# Fitting an antibody to a DUF2442 domain, swap by swap

The surface our antibody covers on this DUF2442 domain-containing protein is a patchwork of short helices, loops and strands, where hydrophobic side chains lie beside acidic ones.

Target sequence: MVAVKVLEGYRLWVRFDDGVEGEVDMGQLVHSPAAGVFAALVDQDIFAKAYVEHGAVTWPGELDLAPDAMHDEIKQNGIWVLR

Starting antibody variable domains: VH: QVQLQQSGSEMARPGASVKLPCKASGDDFTKTFIHWVKQRHGHGPEWIGNIYPKNGLINYAEKFKNKVTLTVDRSSRTVYMHLSRLTSEDSAVYYCTRAEGFHPMDYWGQGTSLTVSS VL: DILMTQTPLSLPVSLGDQASISCRSSQNLQGYFGSSHHEWYLQRPGQSPKLLIYKTSKRASGVPDRFSGSGSGTDFTLKISRVEAEDLGIYYCFQYTFSPFTFGGGTKLEIK

Here is the predicted structure of the unmutated complex.
């Protein structure tokens, strides 16, 4: 993964080094009662700090998303919707 | 330095309610979850729920939803755990803990020992 | 709720022994993460639990390097390379991935 941009509505745009690109939609997950460790991302100040580290979307505090699962979902569907 | 101040002991009668304070000091109150953990004597800990004081987000374990209510007083930097309809099963040590952002529960209060007896 | 099963329930050792404690979760703890949010705590007599390991293998601040964590998916292990007297107590595994967060039942590390 080479790029991430924060979009409105708890969404990200991402691009991989093979040219695959698309969106990650986290809106359902972060508002879920079962969000677990992701619940803090409902805070827009935290969500907006997404960056790329070691090829993965990462937030300060060592929270990251699985890049291989993201790539496969985006390649197939253009979007990864997290629930 | 972050500190979580809890009352040491609380006593209550069956059927009553109690309100357990957890007072945070330090500069990270608005960036932390405050978690609550129950531990009966001779048993392992149980996670009760948490609250994010900045925005009031609250999560409960299902088994505690009808027993526990979490509230926050931001002006006093205190989170409260309300326990209702007390029984002897509620006698335990109750810890509050904090987790900054996504970090684990790395600081624990000393615990409040609640005794429910007639 | 995710059930966390620890083995053994009791682990008698001599000082200086190696120790290994296992934790199995009822479902995969990876979720959407690059790594699992699995943790180990030590509770010494009369004390609150103390964080030892987080994110499966990362040592918390001040934790000696004789403690190591490993695992993935549903199977996780804590190892102590040389047990010291201060290591005695009850060890709990904990999953911090999915609400409600859940502890294991505990493993008592004690002198035989």
């Amino acid at each position: 993964m080479v790029a991430v941009k924060v979009l409105e509505g708890y969404r990200l745009w991402v691009r991989f080094d093979d040219g695959v690109e698309g969106e990650v939609d986290m809106g359902q997950l972060v508002h879920s009662p079962a969000a677990g460790v992701f619940a803090a991302l409902v805070d827009q100040d935290i969500f907006a700090k997404a960056y790329v580290e070691h090829g993965a979307v990462t937030w300060p505090g060592e929270l990251d998303l699985a890049p291989d699962a993201m790539h496969d979902e985006i390649k197939q569907n253009g979007i990864w919707v997290l629930r | 330095q972050v500190q979580l101040q809890q009352s040491g002991s609380e006593m209550a009668r069956p059927g009553a309610s109690v309100k357990l304070p957890c007072k945070a000091s330090g500069d990270d109150f608005t960036k932390t979850f405050i978690h609550w953990v129950k531990q009966r004597h001779g048993h392992g800990p149980e996670w009760i729920g948490n609250i994010y004081p900045k925005n009031g987000l609250i999560n409960y374990a299902e088994k505690f939803k009808n027993k526990v209510t979490l509230t926050v007083d931001r002006s006093s930097r205190t989170v409260y755990m309300h326990l209702s309809r007390l029984t002897s099963e509620d006698s335990a040590v109750y810890y509050c803990t904090r987790a900054e952002g996504f970090h684990p529960m790395d600081y624990w209060g000393q615990g409040t020992s609640l005794t429910v007896s007639s | 709720d995710i059930l966390m099963t620890q083995t053994p329930l009791s682990l008698p050792v001599s000082l200086g022994d190696q120790a290994s404690i296992s934790c199995r979760s009822s479902q995969n703890l990876q979720g959407y993460f690059g790594s699992s949010h699995h943790e180990w705590y030590l509770q010494r007599p009369g004390q609150s639990p103390k964080l030892l390991i987080y994110k499966t293998s990362k040592r918390a601040s001040g934790v000696p390097d004789r403690f190591s964590g490993s695992g993935s998916g549903t199977d996780f292990t804590l190892k102590i390379s040389r047990v010291e007297a201060e290591d005695l107590g009850i060890y709990y595994c904990f999953q911090y991935t999915f609400s409600p967060f859940t502890f294991g039942g505990g493993t008592k590390l004690e002198i035989k």

H: and L: mark the antibody's heavy and light chains, each numbered sequentially, and target residues have no prefix. The structures are computed and every binding outcome is inferred from them, with nothing measured. Each round edits the current lead, the best design so far, mostly in its binding loops (CDRs).

## Round 1

The swaps are framework L:Tyr54→Arg and, in CDR-L3, L:Tyr96→Glu and L:Phe98→Ile. The old residues graze Glu62, Val37 and Gly36, respectively.

Predicted binding persists about unchanged, so the starting design stays. L:Arg54 forms a salt bridge with Glu62 and L:Glu96 rests against Val37, but L:Ile98 has no steady partner and H:Phe102 loses Leu41. Gains and losses may cancel.

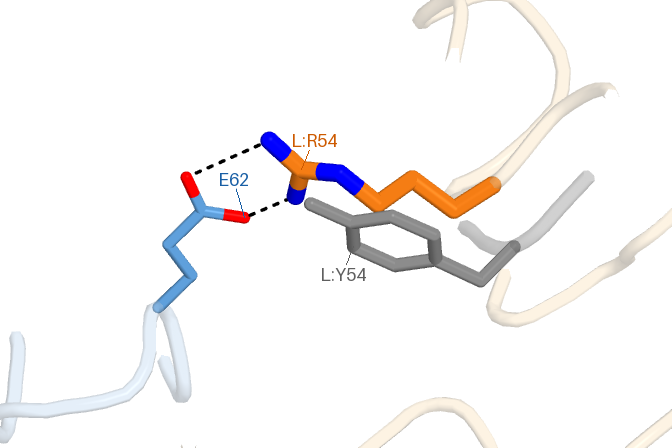
L:Tyr54→Arg beside Glu62, with the old side chain gray, the new one orange and the target blue. Throughout, dashed lines are the polar contacts of just the one model drawn; the text counts only contacts that most of the models share.

## Round 2

L:Tyr32→Pro replaces a CDR-L1 residue that nestles against Leu29, Phe38, Trp80 and Leu82 and hydrogen-bonds to the backbones of Ala66 and Arg83.

Affinity is estimated to be lower than the current lead's, and tyrosine stays. The variant cannot be placed on the target with confidence. Proline lacks both an aromatic ring and a backbone NH, so it probably cannot serve as the same anchor.

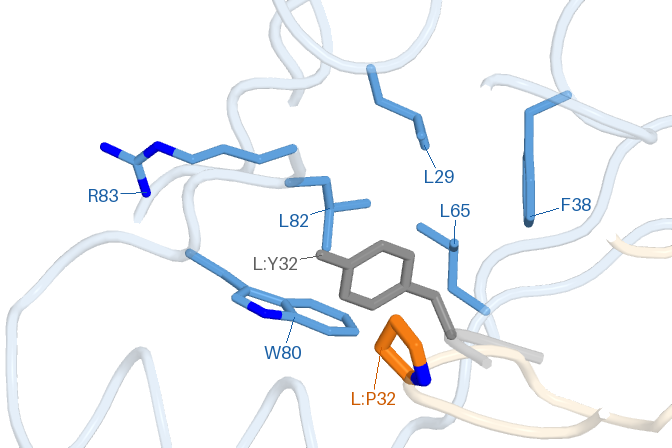
L:Tyr32→Pro with Leu29, Phe38, Trp80 and Leu82.

## Round 3

CDR-H3 receives H:Ala99→Ser and H:His103→Arg. The alanine has no steady contact, while the histidine leans on Gly61.

Predicted recognition improves, and both swaps are kept. H:Ser99 stays off the target, H:Arg103 keeps Gly61, and L:His37 now meets Val37. A positive charge may suit nearby Glu62, though no salt bridge appears and neither swap is tested alone.

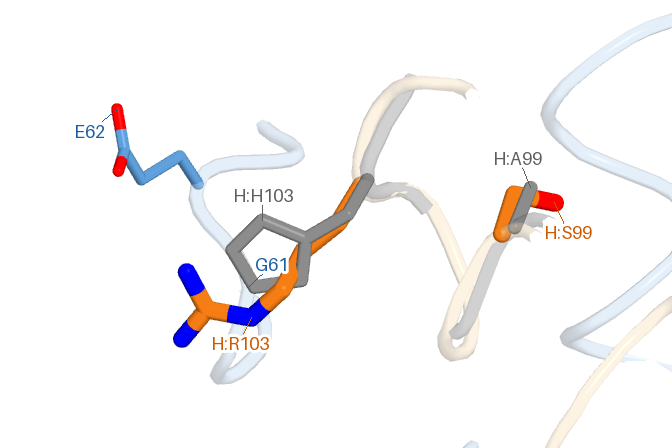
H:His103→Arg and H:Ala99→Ser with Gly61 and Glu62.

## Round 4

L:Phe33→Ser removes a CDR-L1 ring that sits against Val37, Phe38 and Leu63.

This swap is predicted to outperform the current lead by a wide margin and carries forward. Serine hydrogen-bonds to both backbone and side chain of Asp64, and L:Thr97 gains a backbone hydrogen bond with Val37. A small polar residue probably lets the light-chain loops settle against the target's main chain.

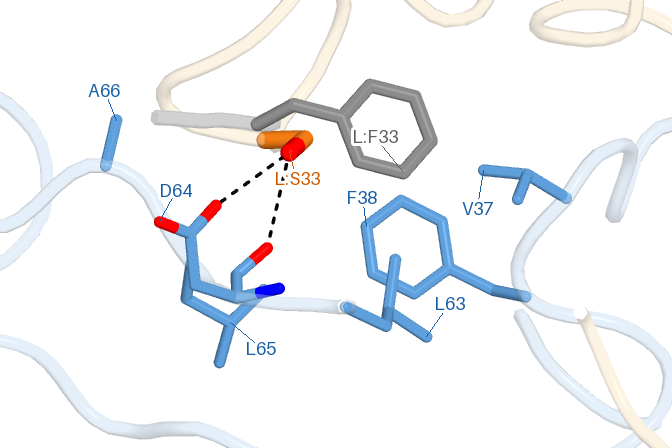
L:Phe33→Ser with Val37, Phe38, Leu63 and Asp64.

## Round 5

H:Lys54→Tyr in CDR-H2 joins L:Phe98→Asn and L:Ser99→Trp in CDR-L3. The lysine forms salt bridges with Asp43 and Asp45. The other two brush Gly36, the serine also Pro33.

Modelled affinity shows no real departure from the current lead, which stays. L:Trp99 covers Ala34, Ala35, Gly36 and Ala39, while H:Tyr54 and L:Asn98 only skim the target. H:Lys31 takes over both salt bridges, perhaps cushioning the change.

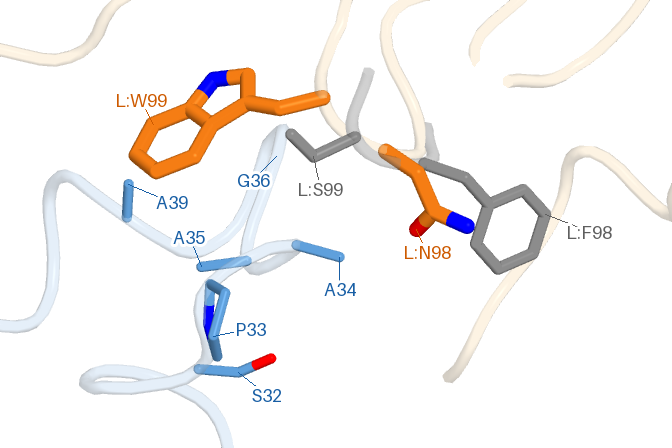
L:Ser99→Trp and L:Phe98→Asn with Ala34, Ala35, Gly36 and Ala39.

## Round 6

The swaps are H:Lys54→Asp, H:Asn55→Leu and L:Ser33→Arg. Beforehand, the lysine pairs with Asp43 and Asp45, the asparagine grazes Val42, and the serine bonds to Asp64.

With these in place, the target is predicted to be engaged far worse, and all are dropped. H:Leu55 reaches Val42 and Asp43, but H:Asp54 puts a like charge beside Asp43. L:Arg33 takes the Ala66 backbone bond from L:Tyr32, which also loses Leu82, and L:Gly34 releases Asp64. Repulsion and a displaced CDR-L1 could both contribute.

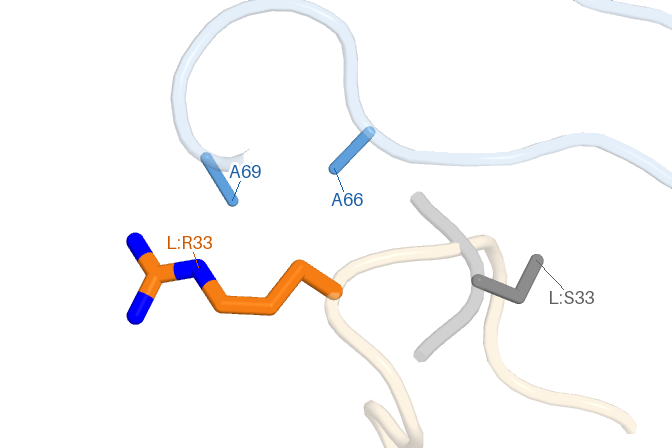
L:Ser33→Arg near Ala66 and Ala69, with the old binder overlaid on the new pose.

## Round 7

CDR-L1 takes L:Ser33→Arg, L:Ser35→Tyr and L:His37→Trp. The first serine bonds to Asp64, the second just reaches it, and the histidine touches Val37.

Predicted binding deteriorates sharply, so the current lead stands. L:Arg33 forms a salt bridge with Asp64 but lacks serine's bond to its backbone. L:Trp37 spreads over Val37, Glu62 and Leu63, and L:Tyr35 finds no steady partner. Three larger side chains may crowd this loop.

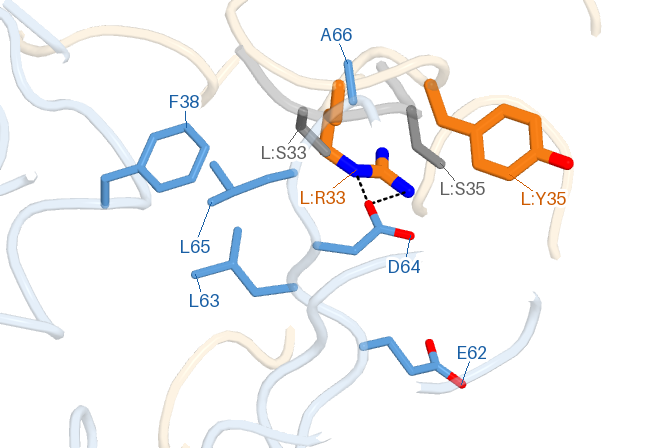
L:Ser33→Arg and L:Ser35→Tyr with Phe38, Glu62, Leu63 and Asp64.

## Round 8

H:Pro53→Leu changes a CDR-H2 residue with no lasting target contact.

Affinity is estimated to be close to the current lead's, and proline stays. Leucine makes no steady contact either, which probably explains the indifference.

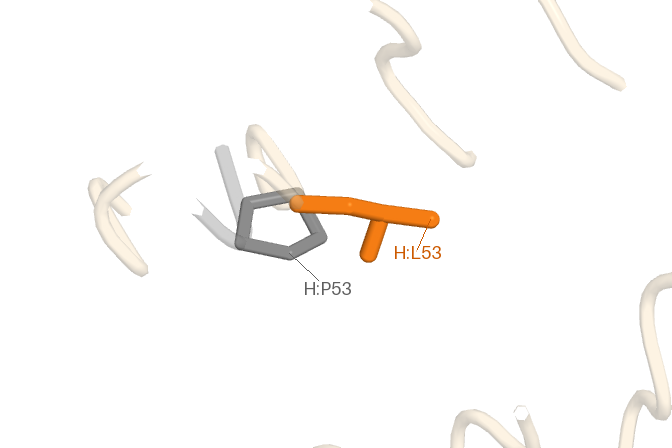
H:Pro53→Leu, with no target residue close enough to draw.

## Round 9

This round combines H:Tyr52→Phe, H:Gly101→Leu and L:Tyr96→Arg. The CDR-H2 tyrosine hydrogen-bonds to Asp43, the CDR-H3 glycine brushes Ala40, and the CDR-L3 tyrosine rests on Val37.

Computed recognition is improved over the current lead, and all three are kept. H:Phe52 and H:Leu101 converge on Ile46, the leucine also touching Gly61. L:Arg96 bonds backbone to backbone with Val37, and H:Arg103 gains a salt bridge with Glu62. Burying hydrophobic Ile46 plausibly helps, though the credit belongs to the set.

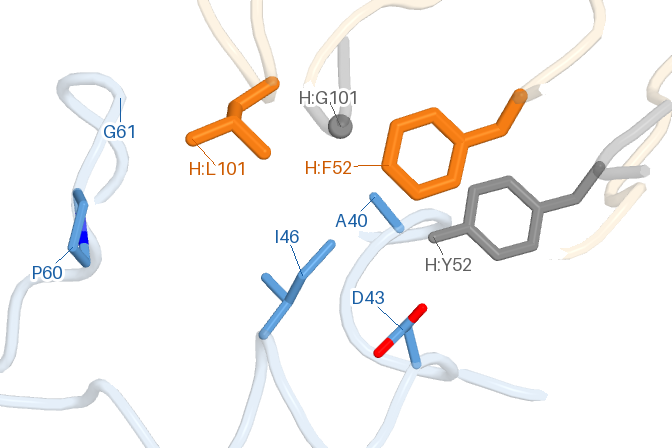
H:Tyr52→Phe and H:Gly101→Leu with Ala40, Asp43, Ile46 and Gly61.

## Round 10

The swaps are H:Arg103→Ser, L:Ser35→Asn and L:Thr97→Ser. The arginine contacts Gly61 and Glu62, the serine grazes Asp64, and the threonine bonds to Val37's backbone.

The set is predicted to underperform the current lead and is discarded. L:Asn35 bonds to Asp64, but H:Ser103 gives up the Glu62 salt bridge and L:Ser97 the backbone bond. These losses probably dominate, even though L:Lys55 now pairs with Glu62.

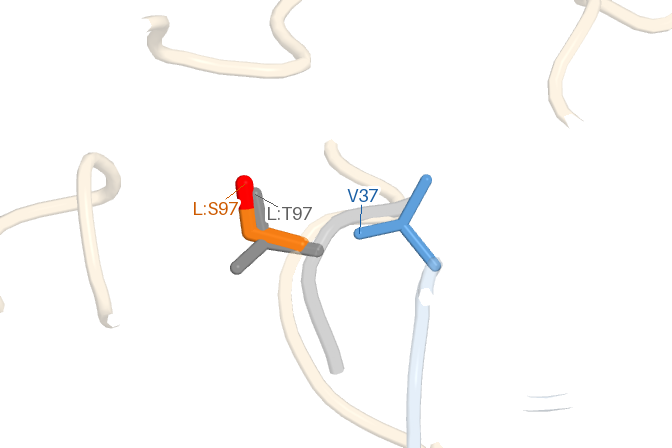
L:Thr97→Ser beside Val37.

## Round 11

H:Phe33→Val and H:Phe102→Leu replace two rings. The first, in CDR-H1, touches Ala40. The second, in CDR-H3, sits among Val37, Ala40, Leu41, Ile46, Gly61 and Leu63.

Expected affinity hardly moves, and both rings stay. H:Val33 loses contact, but H:Phe52 shifts from Ile46 to Ala40, and H:Leu102 meets Ala40, Leu41, Trp59 and Leu63. This hydrophobic pocket apparently does not require an aromatic ring.

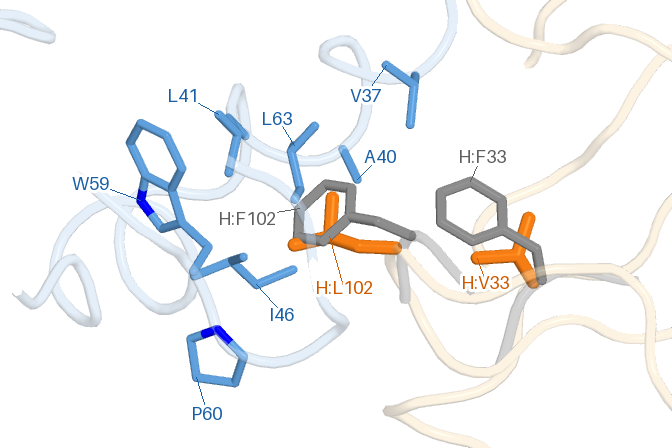
H:Phe102→Leu and H:Phe33→Val with Ala40, Leu41, Trp59 and Leu63.

## Round 12

H:Phe102→Trp changes the same pocket residue, while L:Tyr54→Lys replaces a tyrosine that now touches and hydrogen-bonds to Glu62.

With both in place, modelled engagement is far worse, and neither is kept. Tryptophan adds Trp59, Pro60 and a bond to Gly61's backbone. Yet H:Leu101 loses Ile46, H:Arg103 loses its salt bridge, and L:Lys54 scarcely reaches Glu62. The bigger ring may displace its neighbours, though the lysine could share the blame.

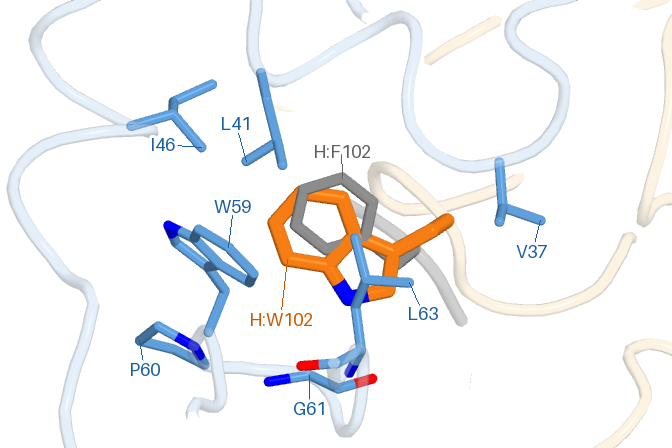
H:Phe102→Trp with Leu41, Ile46, Trp59, Pro60 and Gly61.

## Round 13

L:His37→Ile and L:Arg96→Tyr both alter partners of Val37, which the histidine touches and the arginine holds by a backbone bond.

Predicted binding deteriorates, so the current lead remains. Both new residues touch Val37 and the backbone bond survives, so local contacts explain little. Further away, H:Phe102 loses Val37, and Glu62 trades L:Tyr54 for a salt bridge with L:Lys55.

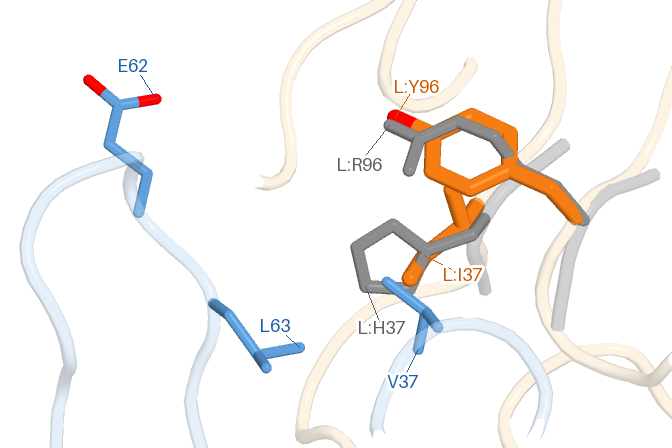
L:His37→Ile and L:Arg96→Tyr with Val37, Glu62 and Leu63.

## Round 14

L:Lys58→Arg accompanies L:Arg96→His. The CDR-L2 lysine forms a salt bridge with Glu62, and L:Arg96 has its Val37 backbone bond.

Affinity is estimated to be similar, and the swaps are set aside. Both interactions survive, probably because one needs only a positive charge and the other uses main-chain atoms. L:Tyr54 loses Glu62 at no evident net cost.

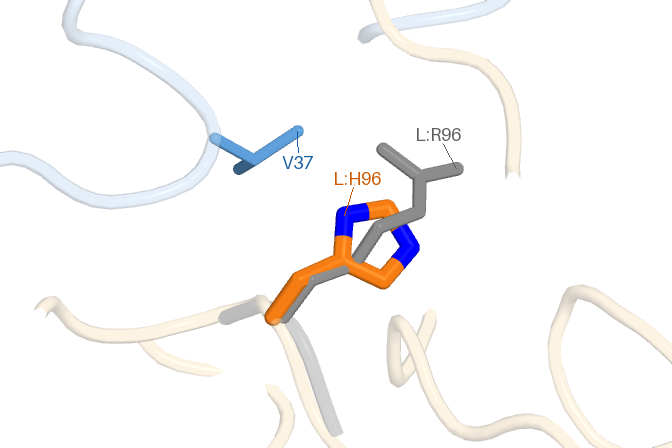
L:Arg96→His beside Val37.

## Round 15

The swaps are L:His38→Leu in CDR-L1 and L:Thr97→Glu in CDR-L3. The histidine has no steady contact, and the threonine shares a backbone bond with Val37.

Predicted recognition improves, and both are kept. L:Leu38 stays off the target and L:Glu97 retains the bond. Meanwhile H:Phe102 loses Val37, L:Arg96 its backbone bond, and L:Ser33 its bond to Asp64's side chain. The contacts do not explain this gain.

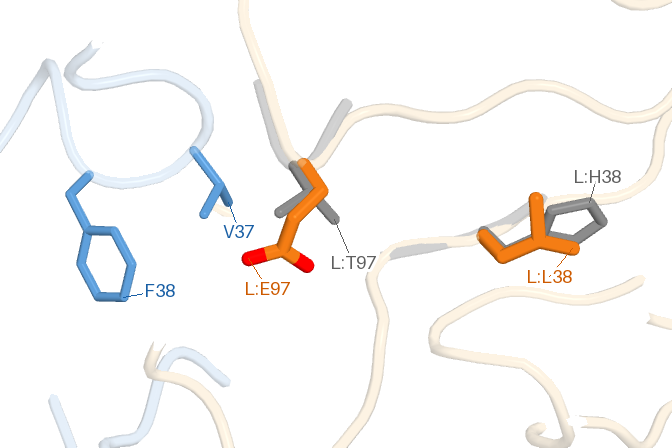
L:Thr97→Glu and L:His38→Leu with Val37 and Phe38.

## What this target wants

Round 15 gives the best design, predicted to bind far better than the start, with a confidently modelled interface. It carries H:Tyr52→Phe, H:Ala99→Ser, H:Gly101→Leu, H:His103→Arg, L:Phe33→Ser, L:His38→Leu, L:Tyr96→Arg and L:Thr97→Glu.

Final design: VH: QVQLQQSGSEMARPGASVKLPCKASGDDFTKTFIHWVKQRHGHGPEWIGNIFPKNGLINYAEKFKNKVTLTVDRSSRTVYMHLSRLTSEDSAVYYCTRSELFRPMDYWGQGTSLTVSS VL: DILMTQTPLSLPVSLGDQASISCRSSQNLQGYSGSSHLEWYLQRPGQSPKLLIYKTSKRASGVPDRFSGSGSGTDFTLKISRVEAEDLGIYYCFQREFSPFTFGGGTKLEIK

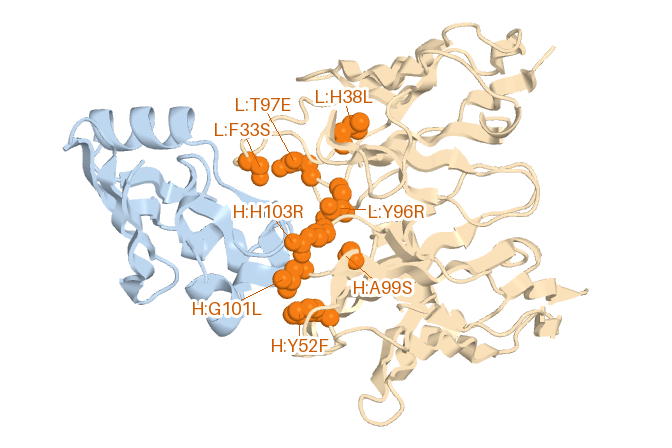
The final complex, with the target pale blue, the binder pale orange and side chains that differ from the start as orange spheres.

The predictions favor two hydrophobic anchors: L:Tyr32 against Leu29, Phe38, Trp80 and Leu82, and phenylalanine or leucine at H:102 against Ala40, Leu41 and Leu63. They also favor a small polar residue at L:33 beside Asp64, the only gain traced to a single swap.

Combined swaps suggest covering Ile46 with hydrophobic side chains at H:52 and H:101 and keeping the backbone bond from L:97 to Val37. Positive charges appear to suit the acidic patches, with H:103 and L:58 facing Glu62, and H:54 facing Asp43 and Asp45.

The predictions disfavor proline at L:32 and, on evidence from combinations only, arginine at L:33, added bulk in CDR-L1, aspartate at H:54 and tryptophan at H:102. On this surface, a larger side chain with more contacts is no guarantee of a better predicted fit.